Recognition of the sulfur reduction protein DsrE by a designed minibinder

The starting design was a 65-residue minibinder that lay against the sulfur reduction protein DsrE with a short strand and three helices. All structures and effects on binding described here were computed, and none was tested by experiment.

Target sequence: MMPKLIFNCTHGRDDAERATLPFIAANVAAVSGQVAYVLLTVEGVWLATNGYADDIHFEGMPELRPLIDEFVDSGGAVWACGACTKPRGITEDQLRKGAQIVGAAMVVEEIAGGAQHISFA

Starting binder sequence: SSKEISHRELEEFLKKVLQDKSKTPREKLEELIEFLLEKAGIDATIEPSEEQAEAFAKFMKKFFS

The binder's strand region paired, backbone to backbone, with target Ser119 and Ala121. Its first helix crossed target Leu21 and Ile24, while its second covered the target helix from Ala25 to Ser32 and reached the neighboring strands. On the third helix, binder Phe59 and Phe63 rested against target Leu67 and Glu70, and binder Lys62 formed a salt bridge with that glutamate. Each candidate was compared with the parent sequence, meaning the best design up to that point.

1. K3H rendered the binder stickier toward the target in the prediction. In the loop before the strand, the lysine had made only a backbone hydrogen bond with target Ser119. Histidine kept it, lay against and hydrogen-bonded to target Gln116, and extended the backbone pairing to target His117. A more securely fastened strand probably accounted for the gain, and this candidate became the parent sequence.

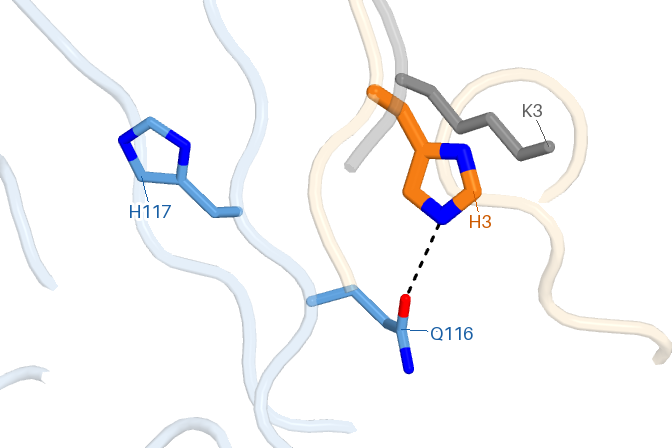
K3H beside target Gln116 and His117, with the old side chain in gray, the new one in orange and target residues in blue. Only one of the repeated predictions is pictured each time, with dashes for its possible hydrogen bonds; the discussion ignores those that don't recur across predictions.

2. L37Q brought a predicted loss in complex formation. The leucine, on the second helix, had touched target Pro3 and Leu5, whereas glutamine met Met2 instead. A polar amide was presumably a poor substitute against that nonpolar patch, and the mutation was discarded.

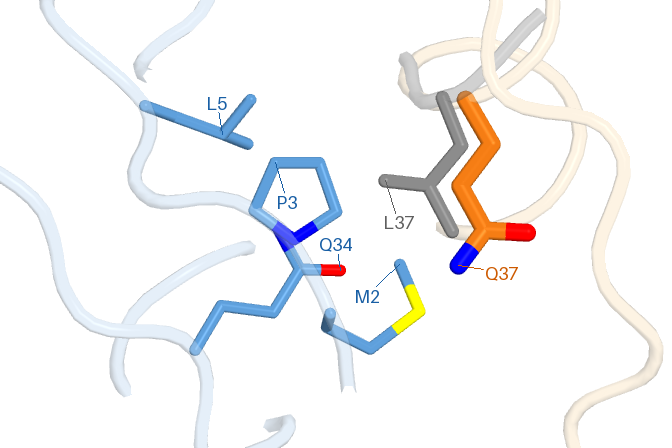
L37Q with target Met2, Pro3, Leu5 and Gln34.

3. F59E was expected to lower affinity sharply. The phenylalanine had spanned target Asn27, Leu67 and Glu70, but with glutamate the binder could not be placed reliably, so its new contacts were unknown. Removing a broad hydrophobic ring and bringing a negative charge toward Glu70 were both plausible causes. The parent sequence was retained.

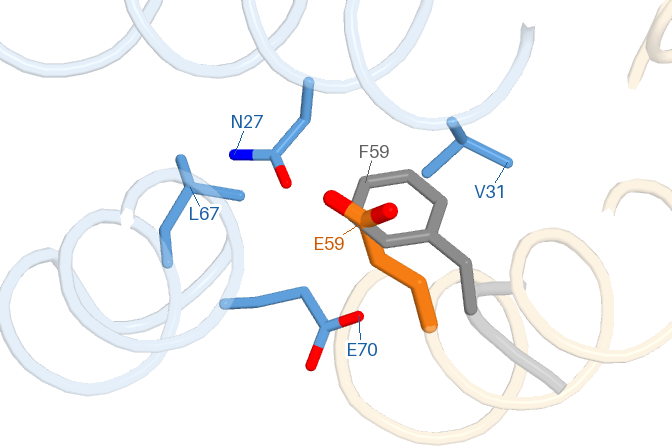
F59E with target Asn27, Val31, Leu67 and Glu70.

4. Modeling suggested that L32V and F56Y together greatly hindered recognition of the target. On the second helix, valine still touched target Val28, as leucine had. On the third, tyrosine kept the phenylalanine's contact with target Val31 and also reached Val28. Farther away, binder Ile5 lost target Phe120, and some hydrogen bonding around the strand disappeared. The local contacts did not explain so large a loss, and neither mutation could be blamed alone. Both were dropped.

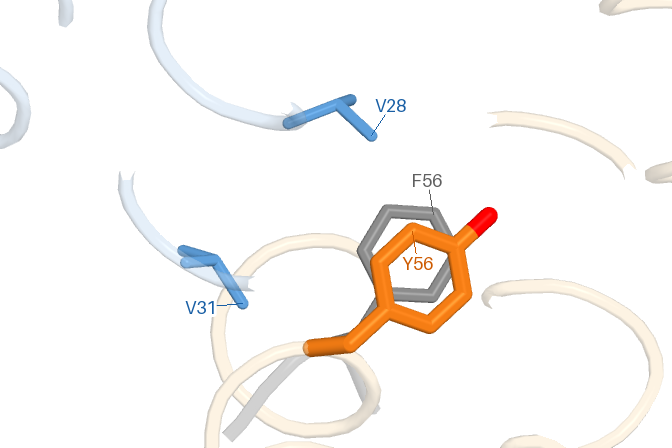
F56Y with target Val28 and Val31.

5. Swapping in A40L was predicted to leave a much weaker binder. The alanine, near the end of the second helix, had sat against target Ile118. Leucine reached Gln116 as well, but farther back on that helix, binder Leu29 lost target Val31 and Ser32, and binder Ile33 lost target Ala29. The long side chain may have wedged the helix out of its seat, and it was not kept.

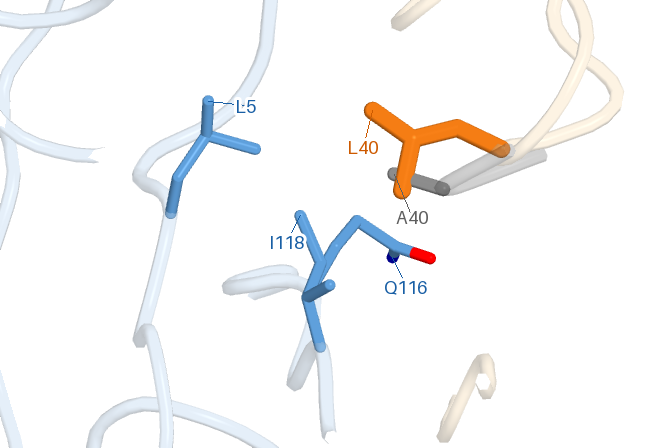
A40L with target Leu5, Gln116 and Ile118.

6. I5L made the modeled binder neither noticeably more nor less sticky. Leucine reproduced the isoleucine's role in the strand, touching target Ile118 and Phe120 and pairing with the backbone of Ser119 and Ala121. Binder His3 and His7 gave up some backbone hydrogen bonding at no evident cost. The site seemed to accept either aliphatic isomer, and the parent sequence stood.

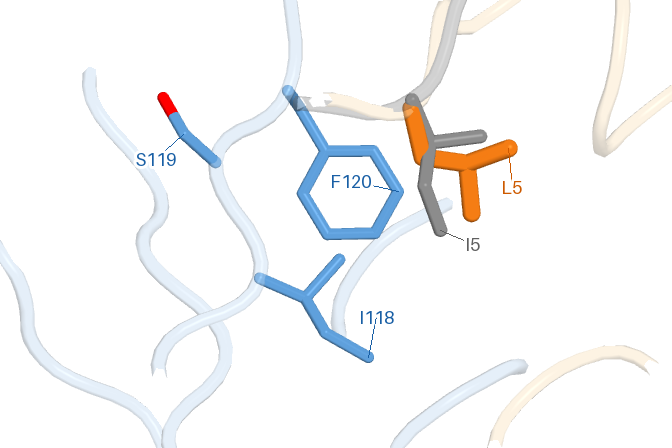
I5L with target Ile118, Ser119 and Phe120.

7. For I5Y, the computed consequence was a large loss in complex formation. Tyrosine held no consistent contact with the target, forfeiting both the isoleucine's packing against Ile118 and Phe120 and its backbone pairing. Binder His3 also lost its hydrogen bonds to target Gln116 and Ser119. The ring was probably too large for the space that isoleucine and leucine had fitted, and the candidate was rejected.

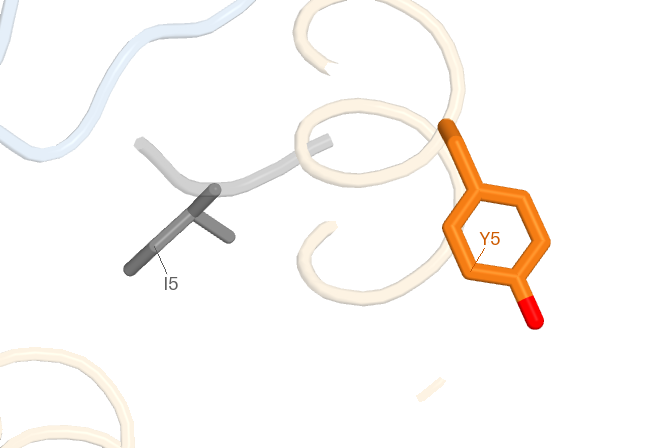
I5Y, with the old binder laid onto the new pose and no target residue near enough to be drawn.

8. I42V was expected to leave affinity essentially intact. From the loop after the second helix, valine touched target Pro3 and Gln116 just as isoleucine had, although binder His3 lost its hydrogen bond to Gln116. The extra carbon of isoleucine apparently contributed little, but with nothing gained, the parent sequence was unchanged.

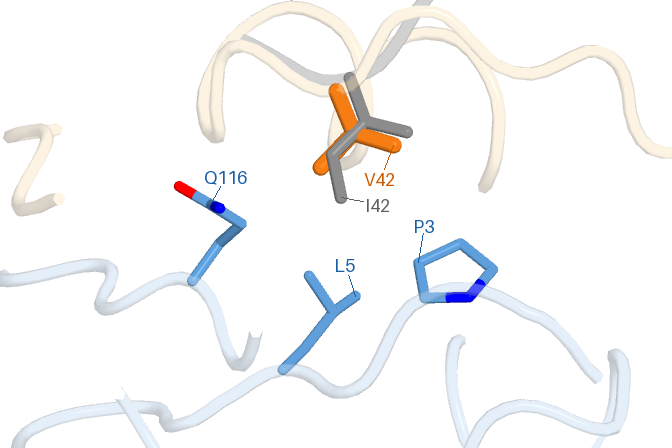
I42V with target Pro3, Leu5 and Gln116.

9. The model indicated that H7L combined with F59H severely impaired recognition. At the start of the first helix, leucine kept target Arg18 and Leu21 and added packing against Phe120 and Ala121, but lacked the histidine's side-chain hydrogen bond to the Ala121 backbone. Binder His59 touched only target Asn27, giving up Leu67 and Glu70, and the second helix also lost contacts. Uncovering Leu67 was a plausible cause, though the mutations were not tested separately. Neither was carried forward.

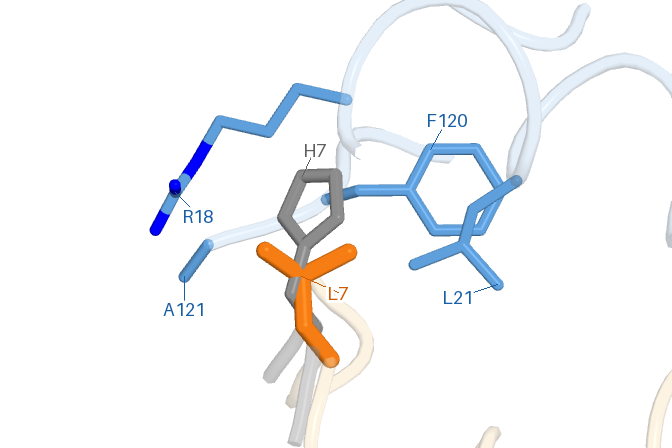
H7L with target Arg18, Leu21, Phe120 and Ala121.

10. Introducing F63Y gave a far weaker binder by prediction. Near the end of the third helix, tyrosine preserved the phenylalanine's contacts with target Pro62, Pro66, Leu67 and Glu70 and added a hydrogen bond to the Pro66 backbone. Binder Glu11 lost target Met61, and the backbone bonds lost harmlessly with I5L went again, so the contacts did not explain the result well. Stripping water from the hydroxyl may have cost more than its new bond repaid. Phenylalanine stayed.

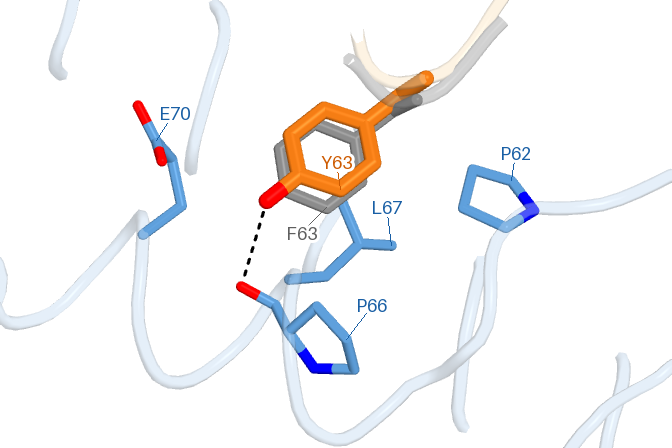
F63Y with target Pro62, Pro66, Leu67 and Glu70.

11. L37Y with A40T left the binder's predicted stickiness about the same. Tyrosine exchanged the leucine's contacts with target Pro3 and Leu5 for Met2 and Gln34, hydrogen-bonding to the latter. Threonine kept the alanine's contact with target Ile118 and added Gln116. Binder Leu29 lost target Ser32 and binder Ile33 lost target Ala29, as with L37Q and A40L, so those losses alone could not explain the earlier setbacks. Tyrosine may have compensated better than glutamine, and threonine may have crowded less than leucine, but their effects were not separated. The parent sequence remained.

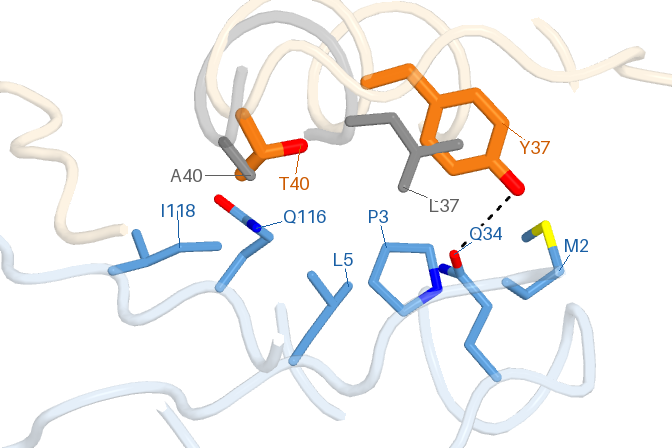
L37Y and A40T with target Met2, Pro3, Leu5, Gln34, Gln116 and Ile118.

12. F59V caused a large computed loss in complex formation. Valine reached only target Glu70, leaving the ring's other partners, Asn27 and Leu67, and binder Leu29 came away from target Val31 and Ser32. Hydrophobic character alone thus seemed insufficient at this position without the reach of the phenyl ring. The mutation was set aside.

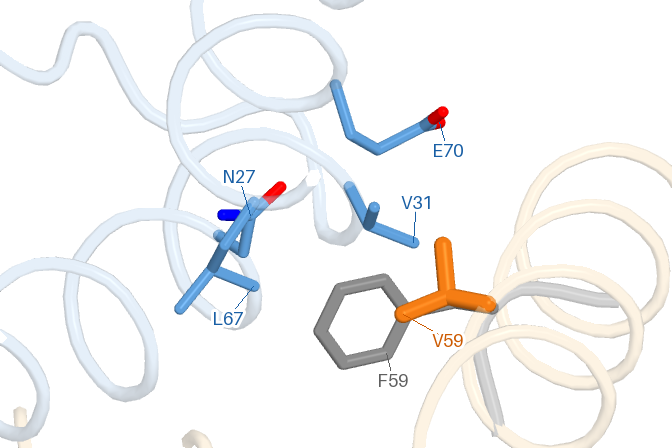
F59V with target Asn27, Val31, Leu67 and Glu70.

13. L10F was expected to raise affinity for the target. On the first helix, leucine had touched target Leu21 and Phe120. Phenylalanine retained both and extended to Ile24 and Ala25, while the hydrogen bonds of binder His3 rearranged. The ring appeared to fill spare hydrophobic space between the target's helix and its terminal strand. This candidate, carrying K3H and L10F, became the parent sequence.

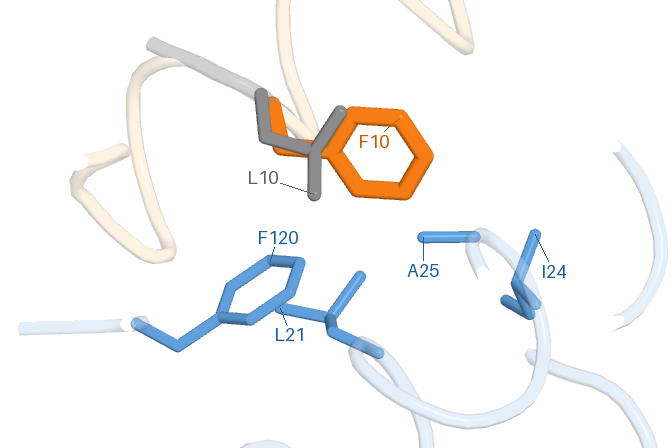
L10F with target Leu21, Ile24, Ala25 and Phe120.

14. Modeling suggested that H7D had little effect on recognition. Aspartate formed a salt bridge with target Arg18, against which histidine had packed, and it still touched Leu21, Phe120 and Ala121. The side-chain hydrogen bond to the Ala121 backbone was lost, however, which may have offset the new charge pair. Histidine was kept.

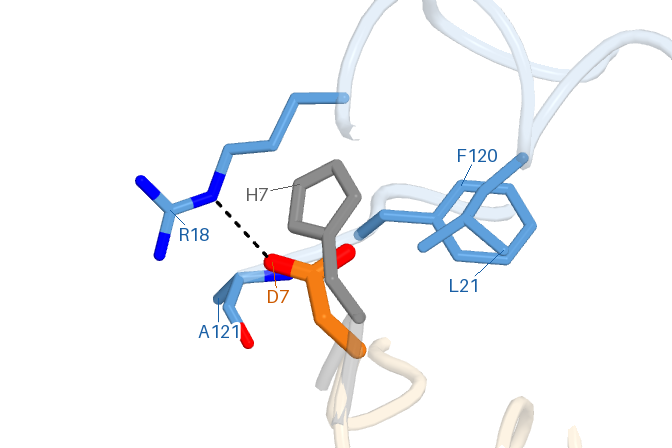
H7D with target Arg18, Leu21, Phe120 and Ala121.

15. Swapping in F10N and F59H was predicted to weaken the binder greatly. Asparagine abandoned the hydrophobic patch of target Leu21, Ile24, Ala25 and Phe120 for a hydrogen bond to the Ser119 backbone. Histidine touched and hydrogen-bonded to target Glu70 but lost Asn27 and Leu67. The binder shifted on the target, and its His3 lost its hold on the target strand. New polar bonds apparently could not replace the packing of the phenyl rings, although each mutation's share was unknown. The candidate was discarded.

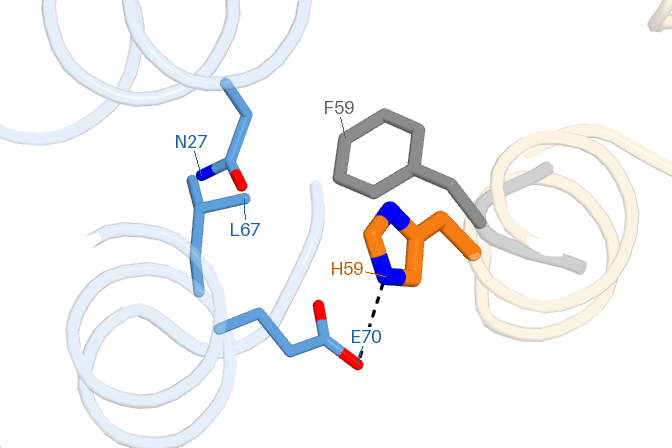
F59H with target Asn27, Leu67 and Glu70.

16. E4I rendered the binder about as sticky as before in the model. The glutamate, in the strand, had rested against target Ala121, while isoleucine only grazed Ser119 and Ala121. The added hydrophobic group seemed to find little surface to cover, and it was not adopted.

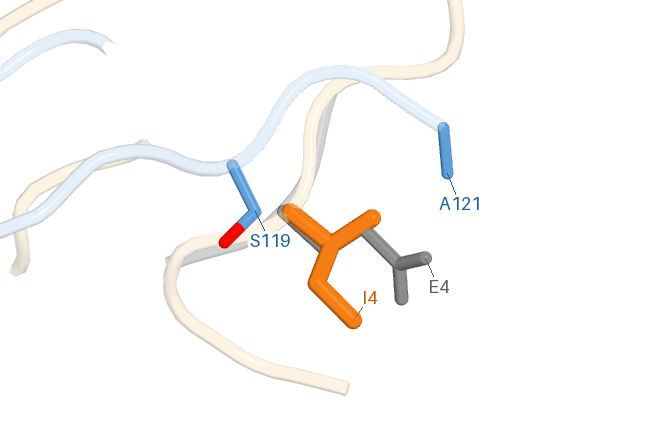
E4I with target Ser119 and Ala121.

17. S6D together with E11A produced a predicted gain in complex formation. At the end of the strand, aspartate merely brushed target Ala121, as serine had. On the first helix, glutamate had touched target Leu21 and Met61 while lying near the like-charged Glu17. Alanine kept only Leu21, and binder His7 gained contact with target Glu17 while losing Phe120. Relief of charge repulsion was a reasonable explanation, but an aspartate just before a helix can also stabilize it, so neither mutation could take sole credit. Both were kept.

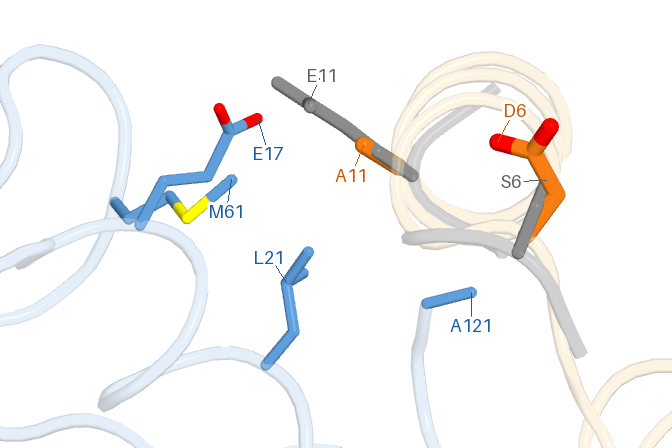
S6D and E11A with target Glu17, Leu21, Met61 and Ala121.

The best design overall carried K3H, S6D, L10F and E11A. It was predicted to bind far better than the starting design, and its interface was modeled with confidence.

Final binder sequence: SSHEIDHREFAEFLKKVLQDKSKTPREKLEELIEFLLEKAGIDATIEPSEEQAEAFAKFMKKFFS

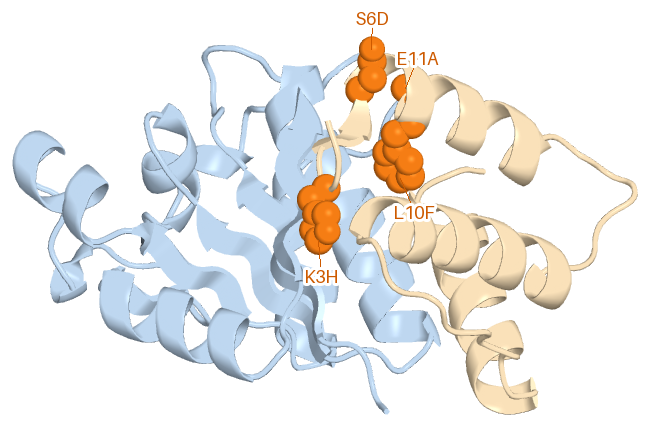
The whole final complex, with the target in pale blue, the binder in pale orange and the side chains that differ from the start as orange spheres.

Taken together, the predictions favored a binder that paired with the target's terminal strand and covered the adjoining hydrophobic surface with closely fitted side chains. Along the binder's strand region, they favored histidine at position 3 and isoleucine or leucine at position 5. They favored phenylalanine at position 10, over target Leu21, Ile24, Ala25 and Phe120, and at positions 59 and 63, around target Leu67. The second helix was well served by its nonpolar face, including binder Leu37 and a small residue at position 40, although Tyr37 with Thr40 did about as well. Binder Asp6 and Ala11 were favored as a pair that removed a negative charge from beside target Glu17, while positions 4, 7 and 42 tolerated isoleucine, aspartate and valine, respectively.

The predictions disfavored tyrosine at binder position 5 or 63, leucine at 40, glutamine at 37, and a small or acidic residue at 59. They also went against Val32 combined with Tyr56, and against His59 combined with either Leu7 or Asn10. Added bulk was favored where the target appeared to have room for it, and a new hydrogen bond or salt bridge was no assurance of better predicted binding.